Engineer: The target is carboxymuconolactone decarboxylase from Actinomycetota: MTSEFAYPDPDTLPGELREAVTQRASLNIFRMISHTPNLAPGFLSMAADVLQHNSLPATSRELVILRVGYRYQAGYETYQHVNIGRAIGMREDAIAAAESGATDGLDEREALLLRLTDVLLDRHTLTDAERDEALTVLTANQLADFTLTVGFYQMVCNFLNTFGVRPEN

The starting minibinder is: MEFSVRQVLNIAKMAFIILMGPLEDDRENGLSDEEREEVDEMMEMYDEIKDLAQSGDEDDEEEARELLAELREKIRDFVERRQQ

Predicted complex (target, then binder):
């Protein structure tokens, strides 16, 4: 695993960015993203939108995020999103399914989302048949948000792994 | 399921962060008066859970777990309603 990169000195940050990190409990991901003051504002805005304005139900959203995190071996992402999933009442068997990739015990929507997450990660697209299947249980808005959620958290995982971000404890 | 004291604190911290989002989001039509009262109540529960979990008393730790279970249910219901 890549070693933990040095965190920015908050006294060197633009004031608005420093405040944004503080408002987010100074979590290590947000401290580390401050190495890019030019891209951090957009990243923070997108992260907030994915978590607060996603058309997927929150537990479905977290299932997808966790699956990406486990597939990318991103320990920080899976650690934090297990805690988030638990905070919103996500079932423990669904949390476990995100790690294993096994769909036993999941409902139809959950099982589909878990499978299609792996499809996107492996093949970078859905076939027409897979897209049609998704639309039997998702709206077009939900499918769009699903694909963007997967892609956004692939980007998040790459950053976390490259900079060796560790949990705050 | 029984969470350790460390797990209780970490889950509660994420609950707090989840609740801060709607309070600060200018893009929504804002929280209704009822929704603001719900968030305030859940924030008070977070503070109480934190104090109980950190007391070192086994009875307080169990109370923290019970309050956390209640908070998790309230957050789930709140989040689901806002996605309607």
């Amino acid at each position: 695993m890549t070693s933990e990169f040095a965190y920015p000195d908050p006294d060197t940050l633009p004031g608005e960015l420093r405040e944004a990190v503080t408002q987010r409990a100074s979590l290590n991901i947000f401290r580390m993203i401050s190495h890019t003051p030019n891209l951090a504002p957009g990243f923070l805005s997108m992260a907030a939108d994915v978590l607060q304005h996603n058309s997927l139900p929150a537990t479905s959203r977290e299932l997808v995020i966790l699956r990406v995190g486990y597939r990318y071996q991103a320990g920080y992402e899976t650690y934090q999103h297990v805690n988030i999933g638990r905070a919103i009442g996500m079932r423990e068997d669904a949390i476990a399914a995100a790690e294993s990739g096994a769909t036993d015990g999941l409902d139809e929507r959950e099982a589909l989302l878990l499978r299609l997450t792996d499809v996107l990660l492996d093949r970078h697209t859905l076939t027409d048949a897979e897209r049609d299947e998704a639309l039997t249980v998702l709206t077009a808005n939900q499918l769009a948000d699903f694909t963007l959620t997967v892609g956004f958290y692939q980007m998040v995982c790459n950053f976390l792994n490259t900079f060796g971000v560790r949990p705050e404890n | 399921m029984e969470f350790s004291v460390r797990q209780v604190l970490n889950i509660a911290k994420m609950a707090f962060i989840i609740l801060m989002g709607p309070l600060e989001d200018d893009r929504e039509n804002g929280l209704s008066d009822e929704e603001r009262e719900e968030v305030d109540e859940m924030m008070e529960m977070y503070d109480e859970i934190k104090d109980l979990a950190q007391s070192g008393d086994e009875d307080d730790e169990e109370e923290a777990r019970e309050l956390l279970a209640e908070l998790r249910e309230k957050i789930r219901d709140f989040v689901e309603r806002r996605q309607q």

Analyst: Every structure here, and every gain, loss or tie, is computed rather than measured.

Engineer: What happens with serine in place of the binder's Ala15, glutamate for Arg27 and isoleucine for Gln83?

Analyst: Ala15 grazes target Ala87, Arg27 forms a salt bridge with target Asp49, and Gln83 hydrogen-bonds to the target backbone at Asn54, Leu56 and Ala58. The mutant underperforms badly in silico, with no reliable pose. Glutamate may repel Asp49, and isoleucine's side chain cannot hydrogen-bond. The starting design remains the reference.

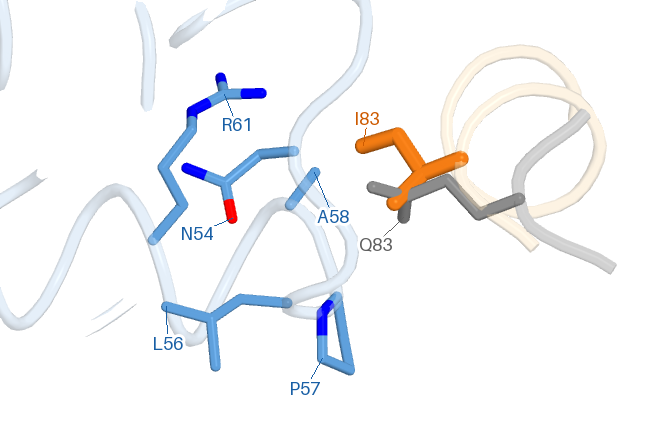
Isoleucine replaces Gln83 near target Asn54, Leu56 and Ala58, overlaid on the earlier pose, with old side chain gray, new orange and target blue. The close-ups each come from a single predicted structure, whose polar contacts are dashed; a bond that most other predictions lack is treated as absent in the text.

Engineer: And glutamine in place of both Arg6 and Arg76, with serine for Arg72?

Analyst: Arg6 and Arg76 brush target Asn169 and Ile88, respectively. Arg72, in helix 3, rests on target Arg86 and Ala87 and hydrogen-bonds to Arg86's backbone. A far weaker binder is expected, and its placement is uncertain. Serine is probably too short for that bond.

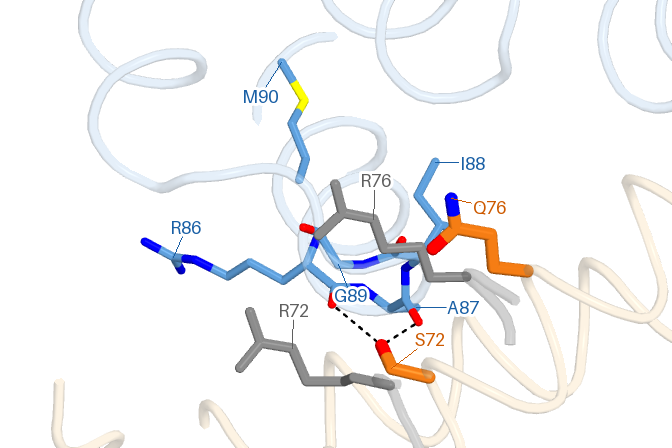
Serine replaces Arg72 and glutamine Arg76, near target Arg86, Ala87 and Ile88.

Engineer: What about alanine in place of Phe3, valine for Ile18 and leucine for Pro22?

Analyst: Phe3 lies against target Arg86, while Ile18 skims target Ile84, Ala87 and Ile88, and Pro22 target Gln52. This one underperforms in silico. Val18 settles against Ile88, but Ala3 and Leu22 make no lasting contact. Losing the ring on Arg86 may outweigh the gain.

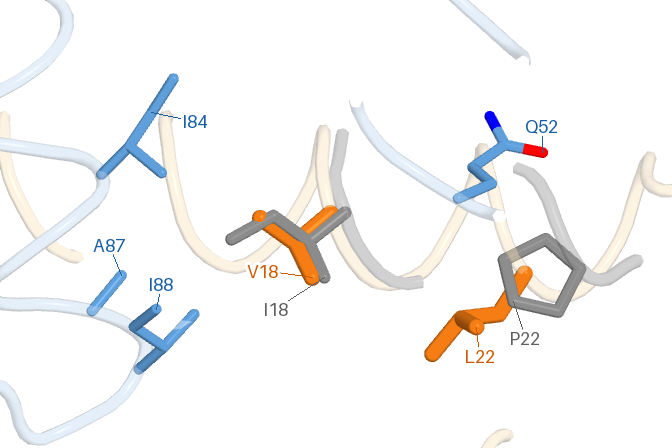
Valine replaces Ile18 and leucine Pro22, near target Gln52, Ile84 and Ile88.

Engineer: Suppose we put arginine in place of Phe3, valine for Ile11 and methionine for Gln83.

Analyst: Phe3 and Ile11 both lean on target Arg86, Ile11 also on Ala87, and Gln83 bonds to the target's loop backbone. Predicted binding is much weaker, without a dependable pose. Arginine could repel Arg86, and methionine lacks glutamine's hydrogen-bonding amide.

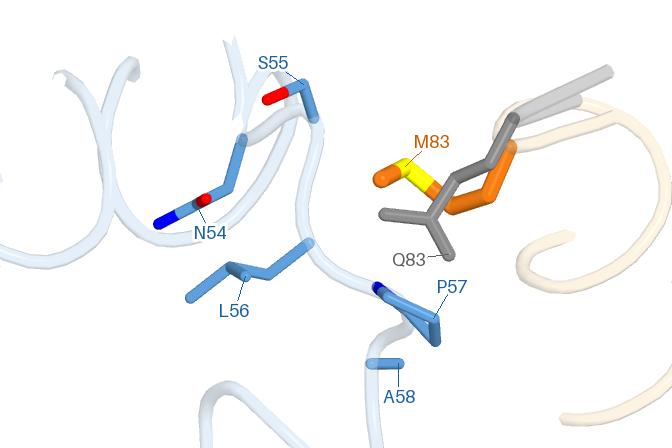
Methionine replaces Gln83 beside target Asn54 through Ala58.

Engineer: How about methionine in place of Arg6, and leucine for both Ile11 and Glu24?

Analyst: Ile11, in helix 1, meets target Arg86 and Ala87; Arg6 and Glu24 only graze target Asn169 and Gln23. In silico, the mutant underperforms heavily and has no convincing placement. Leucine's different branching might fit position 11 poorly.

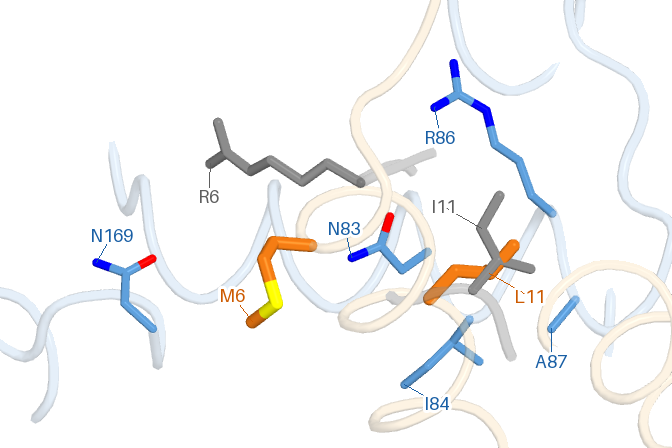
Leucine replaces Ile11 and methionine Arg6, near target Arg86, Ala87 and Asn169.

Engineer: Take leucine in place of Phe3, histidine for Arg27 and methionine for Arg72.

Analyst: Phe3 and Arg72 contact target Arg86, and Arg27 pairs with target Asp49. Expect a much weaker binder, with its pose unresolved. Mostly neutral histidine and nonpolar methionine probably give up a salt bridge and a backbone hydrogen bond together.

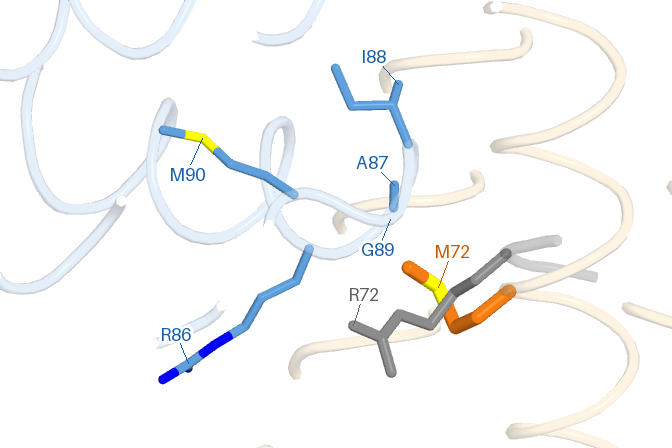
Methionine replaces Arg72 near target Arg86 and Ala87, overlaid on the earlier pose.

Engineer: What of leucine in place of Ile18, isoleucine for Arg27 and glutamate for Arg72?

Analyst: Ile18 lightly touches the target helix around Ile84, while the arginines hold target Asp49 and Arg86's backbone. This mutant also underperforms severely in silico and cannot be placed reliably. Isoleucine has no charge for Asp49, and glutamate cannot donate a bond to a backbone carbonyl, which may explain it.

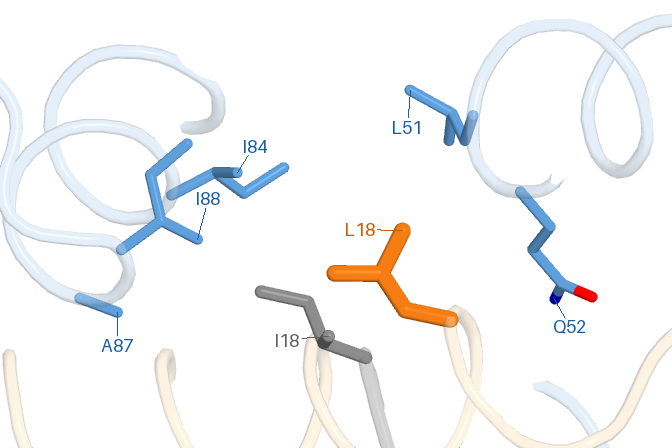
Leucine replaces Ile18 near target Ile84, Ala87 and Ile88.

Engineer: And glutamate in place of Phe3, isoleucine for Met14 and tyrosine for Ile17?

Analyst: Phe3 covers target Arg86. Met14 nestles among target Leu27, Gln80, Asn83 and Ile84, and Ile17 meets target Ala25 and Leu27. The prediction is a far weaker binder with no trustworthy pose. Branched isoleucine and bulky tyrosine may crowd this patch.

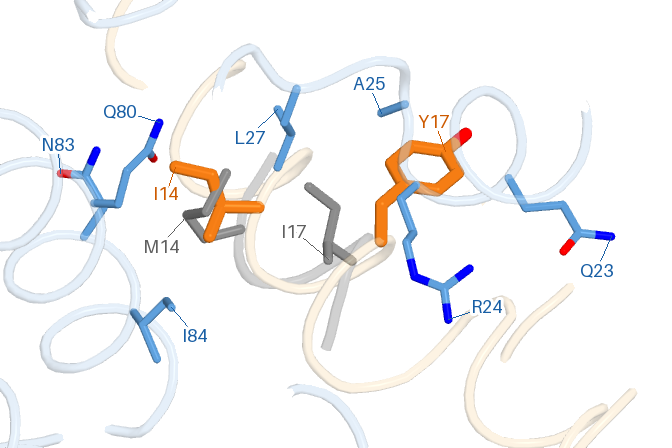
Isoleucine replaces Met14 and tyrosine Ile17, near target Ala25, Leu27, Asn83 and Ile84.

Engineer: What about methionine in place of Arg6, arginine for Gln7 and lysine for Glu24?

Analyst: These only brush the target, at Asn169, Arg86 and Gln23, respectively. The mutant underperforms by a wide margin in silico, leaving its pose in doubt. Such faint contacts don't explain that, though Arg7 might repel target Arg86.

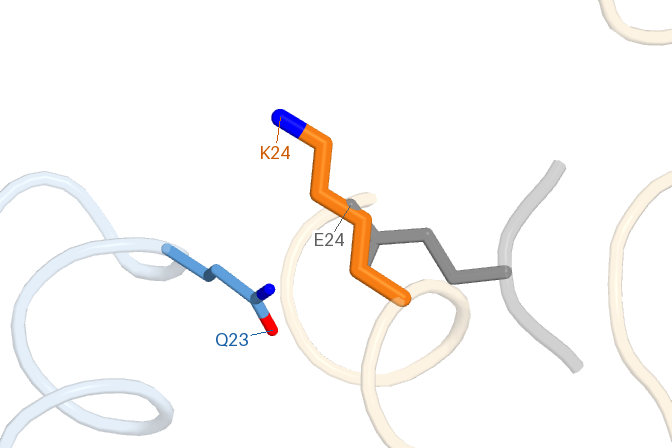
Lysine replaces Glu24 near target Gln23.

Engineer: Consider leucine in place of Gln7, and lysine for both Pro22 and Arg27.

Analyst: Gln7 and Pro22 skim target Arg86 and Gln52, and Arg27 bridges to target Asp49. A much weaker binder is expected, again without a settled pose. Lysine keeps the charge at 27 but may lack arginine's reach and forked hydrogen bonding.

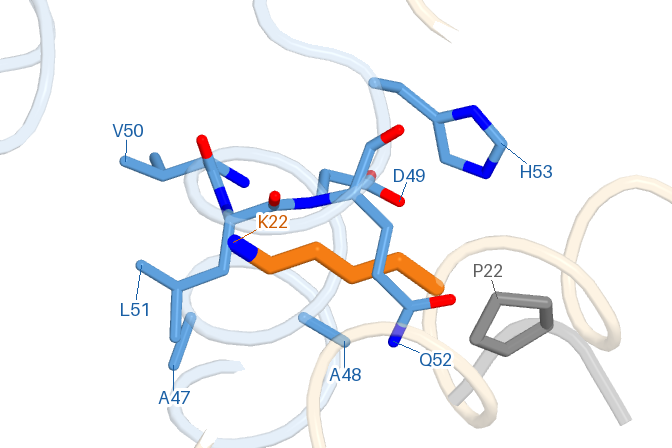
Lysine replaces Pro22 near target Asp49, Gln52 and His53, overlaid on the earlier pose.

Engineer: How does histidine in place of both Met1 and Gln83 fare, with aspartate for Asn10?

Analyst: Met1 touches target Glu92, Asn10 hydrogen-bonds to target Tyr79, and Gln83 bonds to the target's loop backbone beside Pro57. The mutant outperforms in silico and becomes the reference, carrying all three mutations forward. His1 has no stable contact, but Asp10 keeps its bond and also presses against Tyr79. His83 bonds to the backbone of target Ser55 and Leu56 and lies against both and Pro57. A polar ring plausibly suits that loop, though no mutation is isolated.

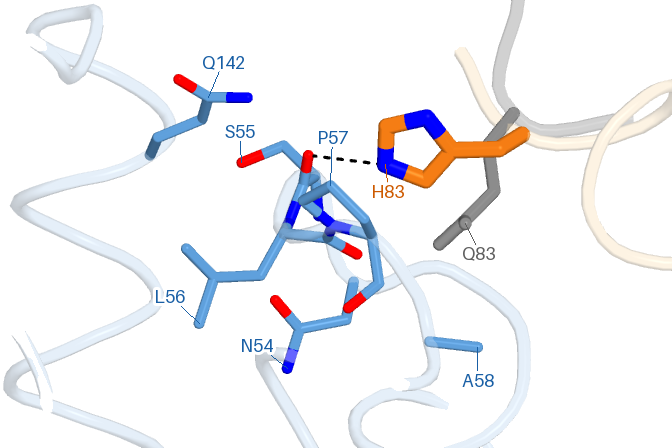
Histidine replaces Gln83 beside target Ser55, Leu56 and Pro57.

Engineer: Now glutamate in place of Asp25, and alanine for both Glu28 and Arg72?

Analyst: In the binder's loop, Asp25 hydrogen-bonds to target His53 and Glu28 rests against it; Arg72 bonds to target Arg86's backbone. It underperforms the new reference in silico. Both loop positions let go, and Ala72 keeps only target Ala87. Asp10 and His83 also lose packing on target Tyr79 and Pro57, suggesting a wider loosening.

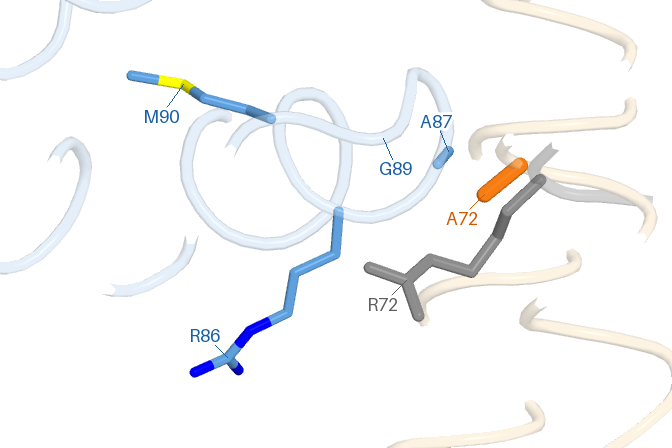
Alanine replaces Arg72 near target Arg86 and Ala87.

Engineer: And asparagine in place of Arg6, with glutamine for both Glu28 and Arg72?

Analyst: In this reference, Arg6 and Arg72 bond to the target backbone at Glu168 and Arg86, and Glu28 touches target His53. The mutant is expected to be a far weaker binder. Asn6 and Gln28 disengage, although Gln72 keeps the backbone bond and Ile18 gains target Ile84. The lost contacts or altered charges may be responsible; keeping that one bond seems insufficient.

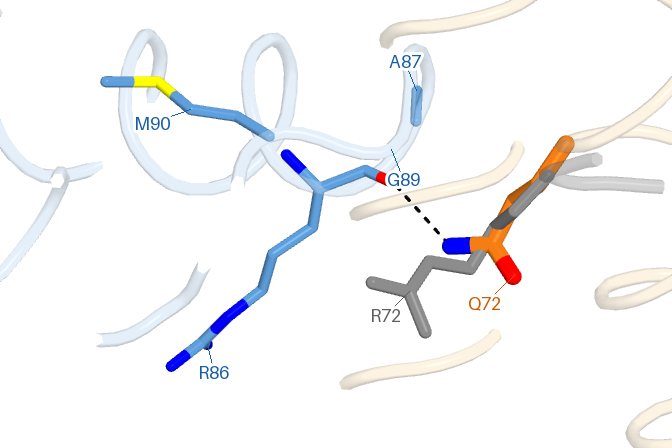
Glutamine replaces Arg72 near target Arg86 and Ala87.

Engineer: What about tyrosine in place of Phe3, valine for Pro22 and threonine for Lys50?

Analyst: Phe3 sits on target Arg86, Pro22 grazes target Gln52, and Lys50, in helix 2, has no regular partner. A stronger binder is expected, so this becomes the reference. Tyr3 stays on Arg86 and adds a hydrogen bond to target Glu92. Val22 and Thr50 add no contacts, and Asp10 loses its packing on target Tyr79. The new hydroxyl is the likeliest contributor, though all three changed together.

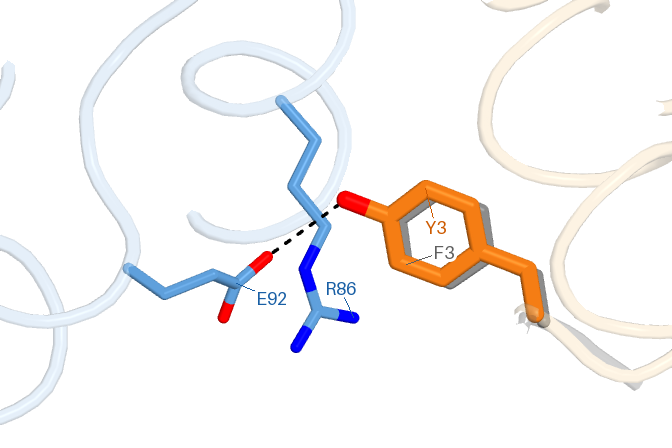
Tyrosine replaces Phe3 beside target Arg86 and Glu92.

Engineer: Suppose we use arginine in place of both Glu2 and Glu24, and alanine for Met14.

Analyst: Glu2 has no steady partner, Glu24 brushes target Gln23, and Met14 contacts target Leu27, Asn83 and Ile84. In silico, this outperforms the reference and replaces it. Arg2 stays free. Binder Arg24 bonds to Gln23's backbone and lies against Gln23 and the target's own Arg24, despite the like charge. Ala14 keeps Asn83 and Ile84, Ile17 loses target Ala25, and Asp10 regains its packing on target Tyr79. The new bond may help, or a smaller residue 14 may let the helix settle.

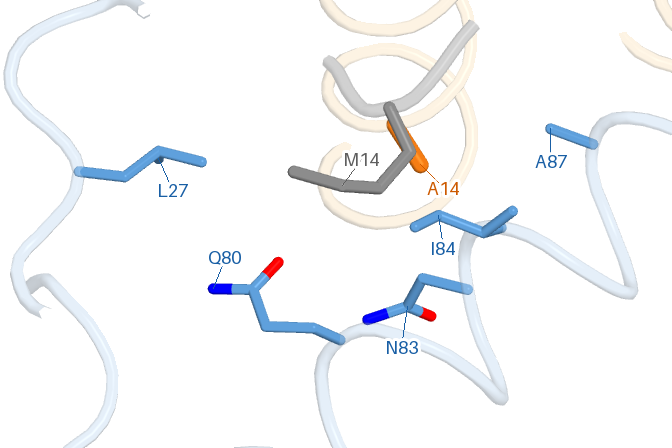
Alanine replaces Met14 near target Leu27, Asn83 and Ile84.

Engineer: And asparagine in place of Gln7, proline for Asp10 and methionine for Arg27?

Analyst: Gln7 skims target Arg86, Asp10 bonds to target Tyr79, and Arg27 engages target Asp49 and His53. The mutant underperforms sharply in silico, with no credible pose. Proline probably distorts helix 1, and methionine cannot form the salt bridge.

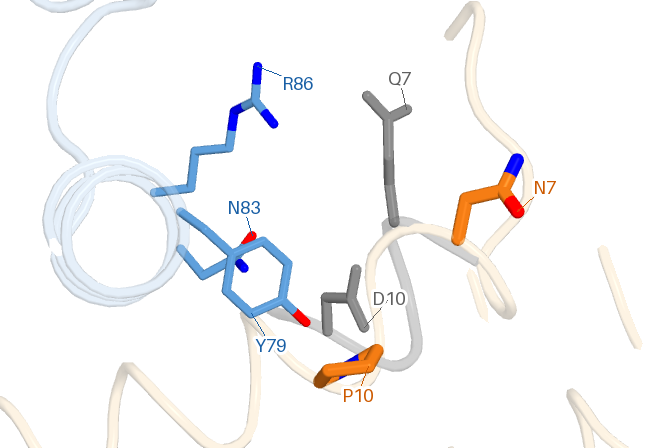
Proline replaces Asp10 and asparagine Gln7, near target Tyr79 and Arg86, overlaid on the earlier pose.

Engineer: What about threonine in place of Asp25, lysine for Arg27 and serine for Ile75?

Analyst: Asp25 and Arg27 both contact target His53, Arg27 pairs with target Asp49, and Ile75 rests on target Ile88. Expect a far weaker binder. Thr25 shifts to target Gln52, Lys27 disengages, and Ser75 only grazes target Ala87. Binder Arg24 loses its contacts, while Phe16 meets target Arg24 and Ala25, and Asp47 pairs with that arginine. The binder seems to shift once its anchors go.

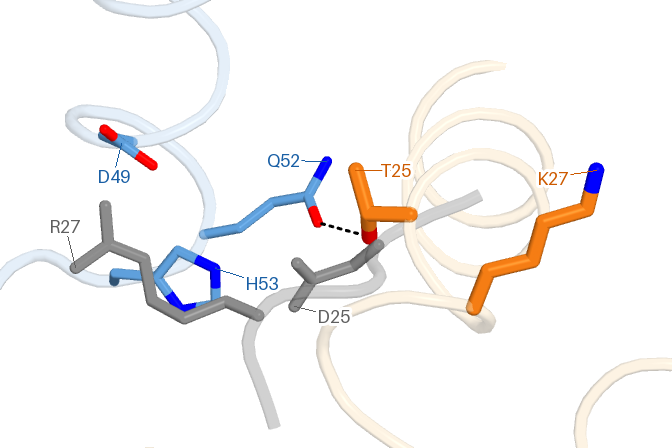
Threonine replaces Asp25 and lysine Arg27, near target Asp49, Gln52 and His53.

Engineer: Which design comes out best?

Analyst: The current reference, expected to be a far stronger binder than the start, with a confidently predicted interface: HRYSVRQVLDIAKAAFIILMGVLRDDRENGLSDEEREEVDEMMEMYDEITDLAQSGDEDDEEEARELLAELREKIRDFVERRHQ

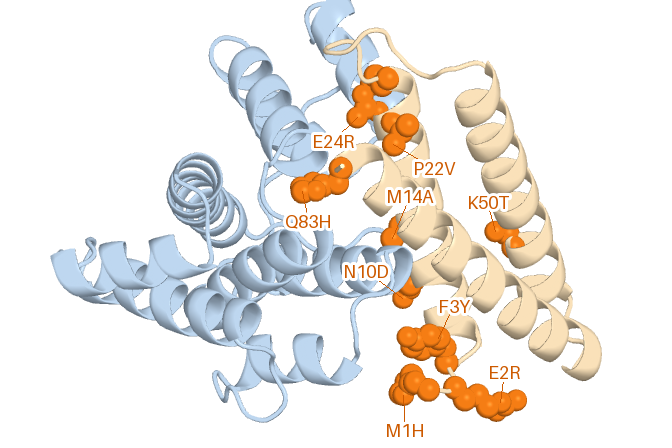
The final complex shows the target pale blue, the binder pale orange and side chains changed from the start as orange spheres.

Engineer: What does this target want from a binder?

Analyst: Mutations came in groups, so individual preferences are inferences. The predictions favor nonpolar side chains along the target's Asn83 to Ile88 stretch, from binder Ile11, a small Ala14 and Ile75, with Ile17 on target Leu27. They favor polar rings near the ends: Tyr3 for target Arg86 and Glu92, and His83 for the target's Ser55 to Pro57 loop. Short acidic Asp10 and Asp25 suit target Tyr79 and His53. Arginines at 24 and 72 reach target backbone, and Arg27 pairs with target Asp49.

The predictions argue against replacing Arg27, even with lysine, or Arg72, since every mutant doing so underperforms. They also disfavor losing the ring at 3, nonpolar residues at 83, and proline at 10.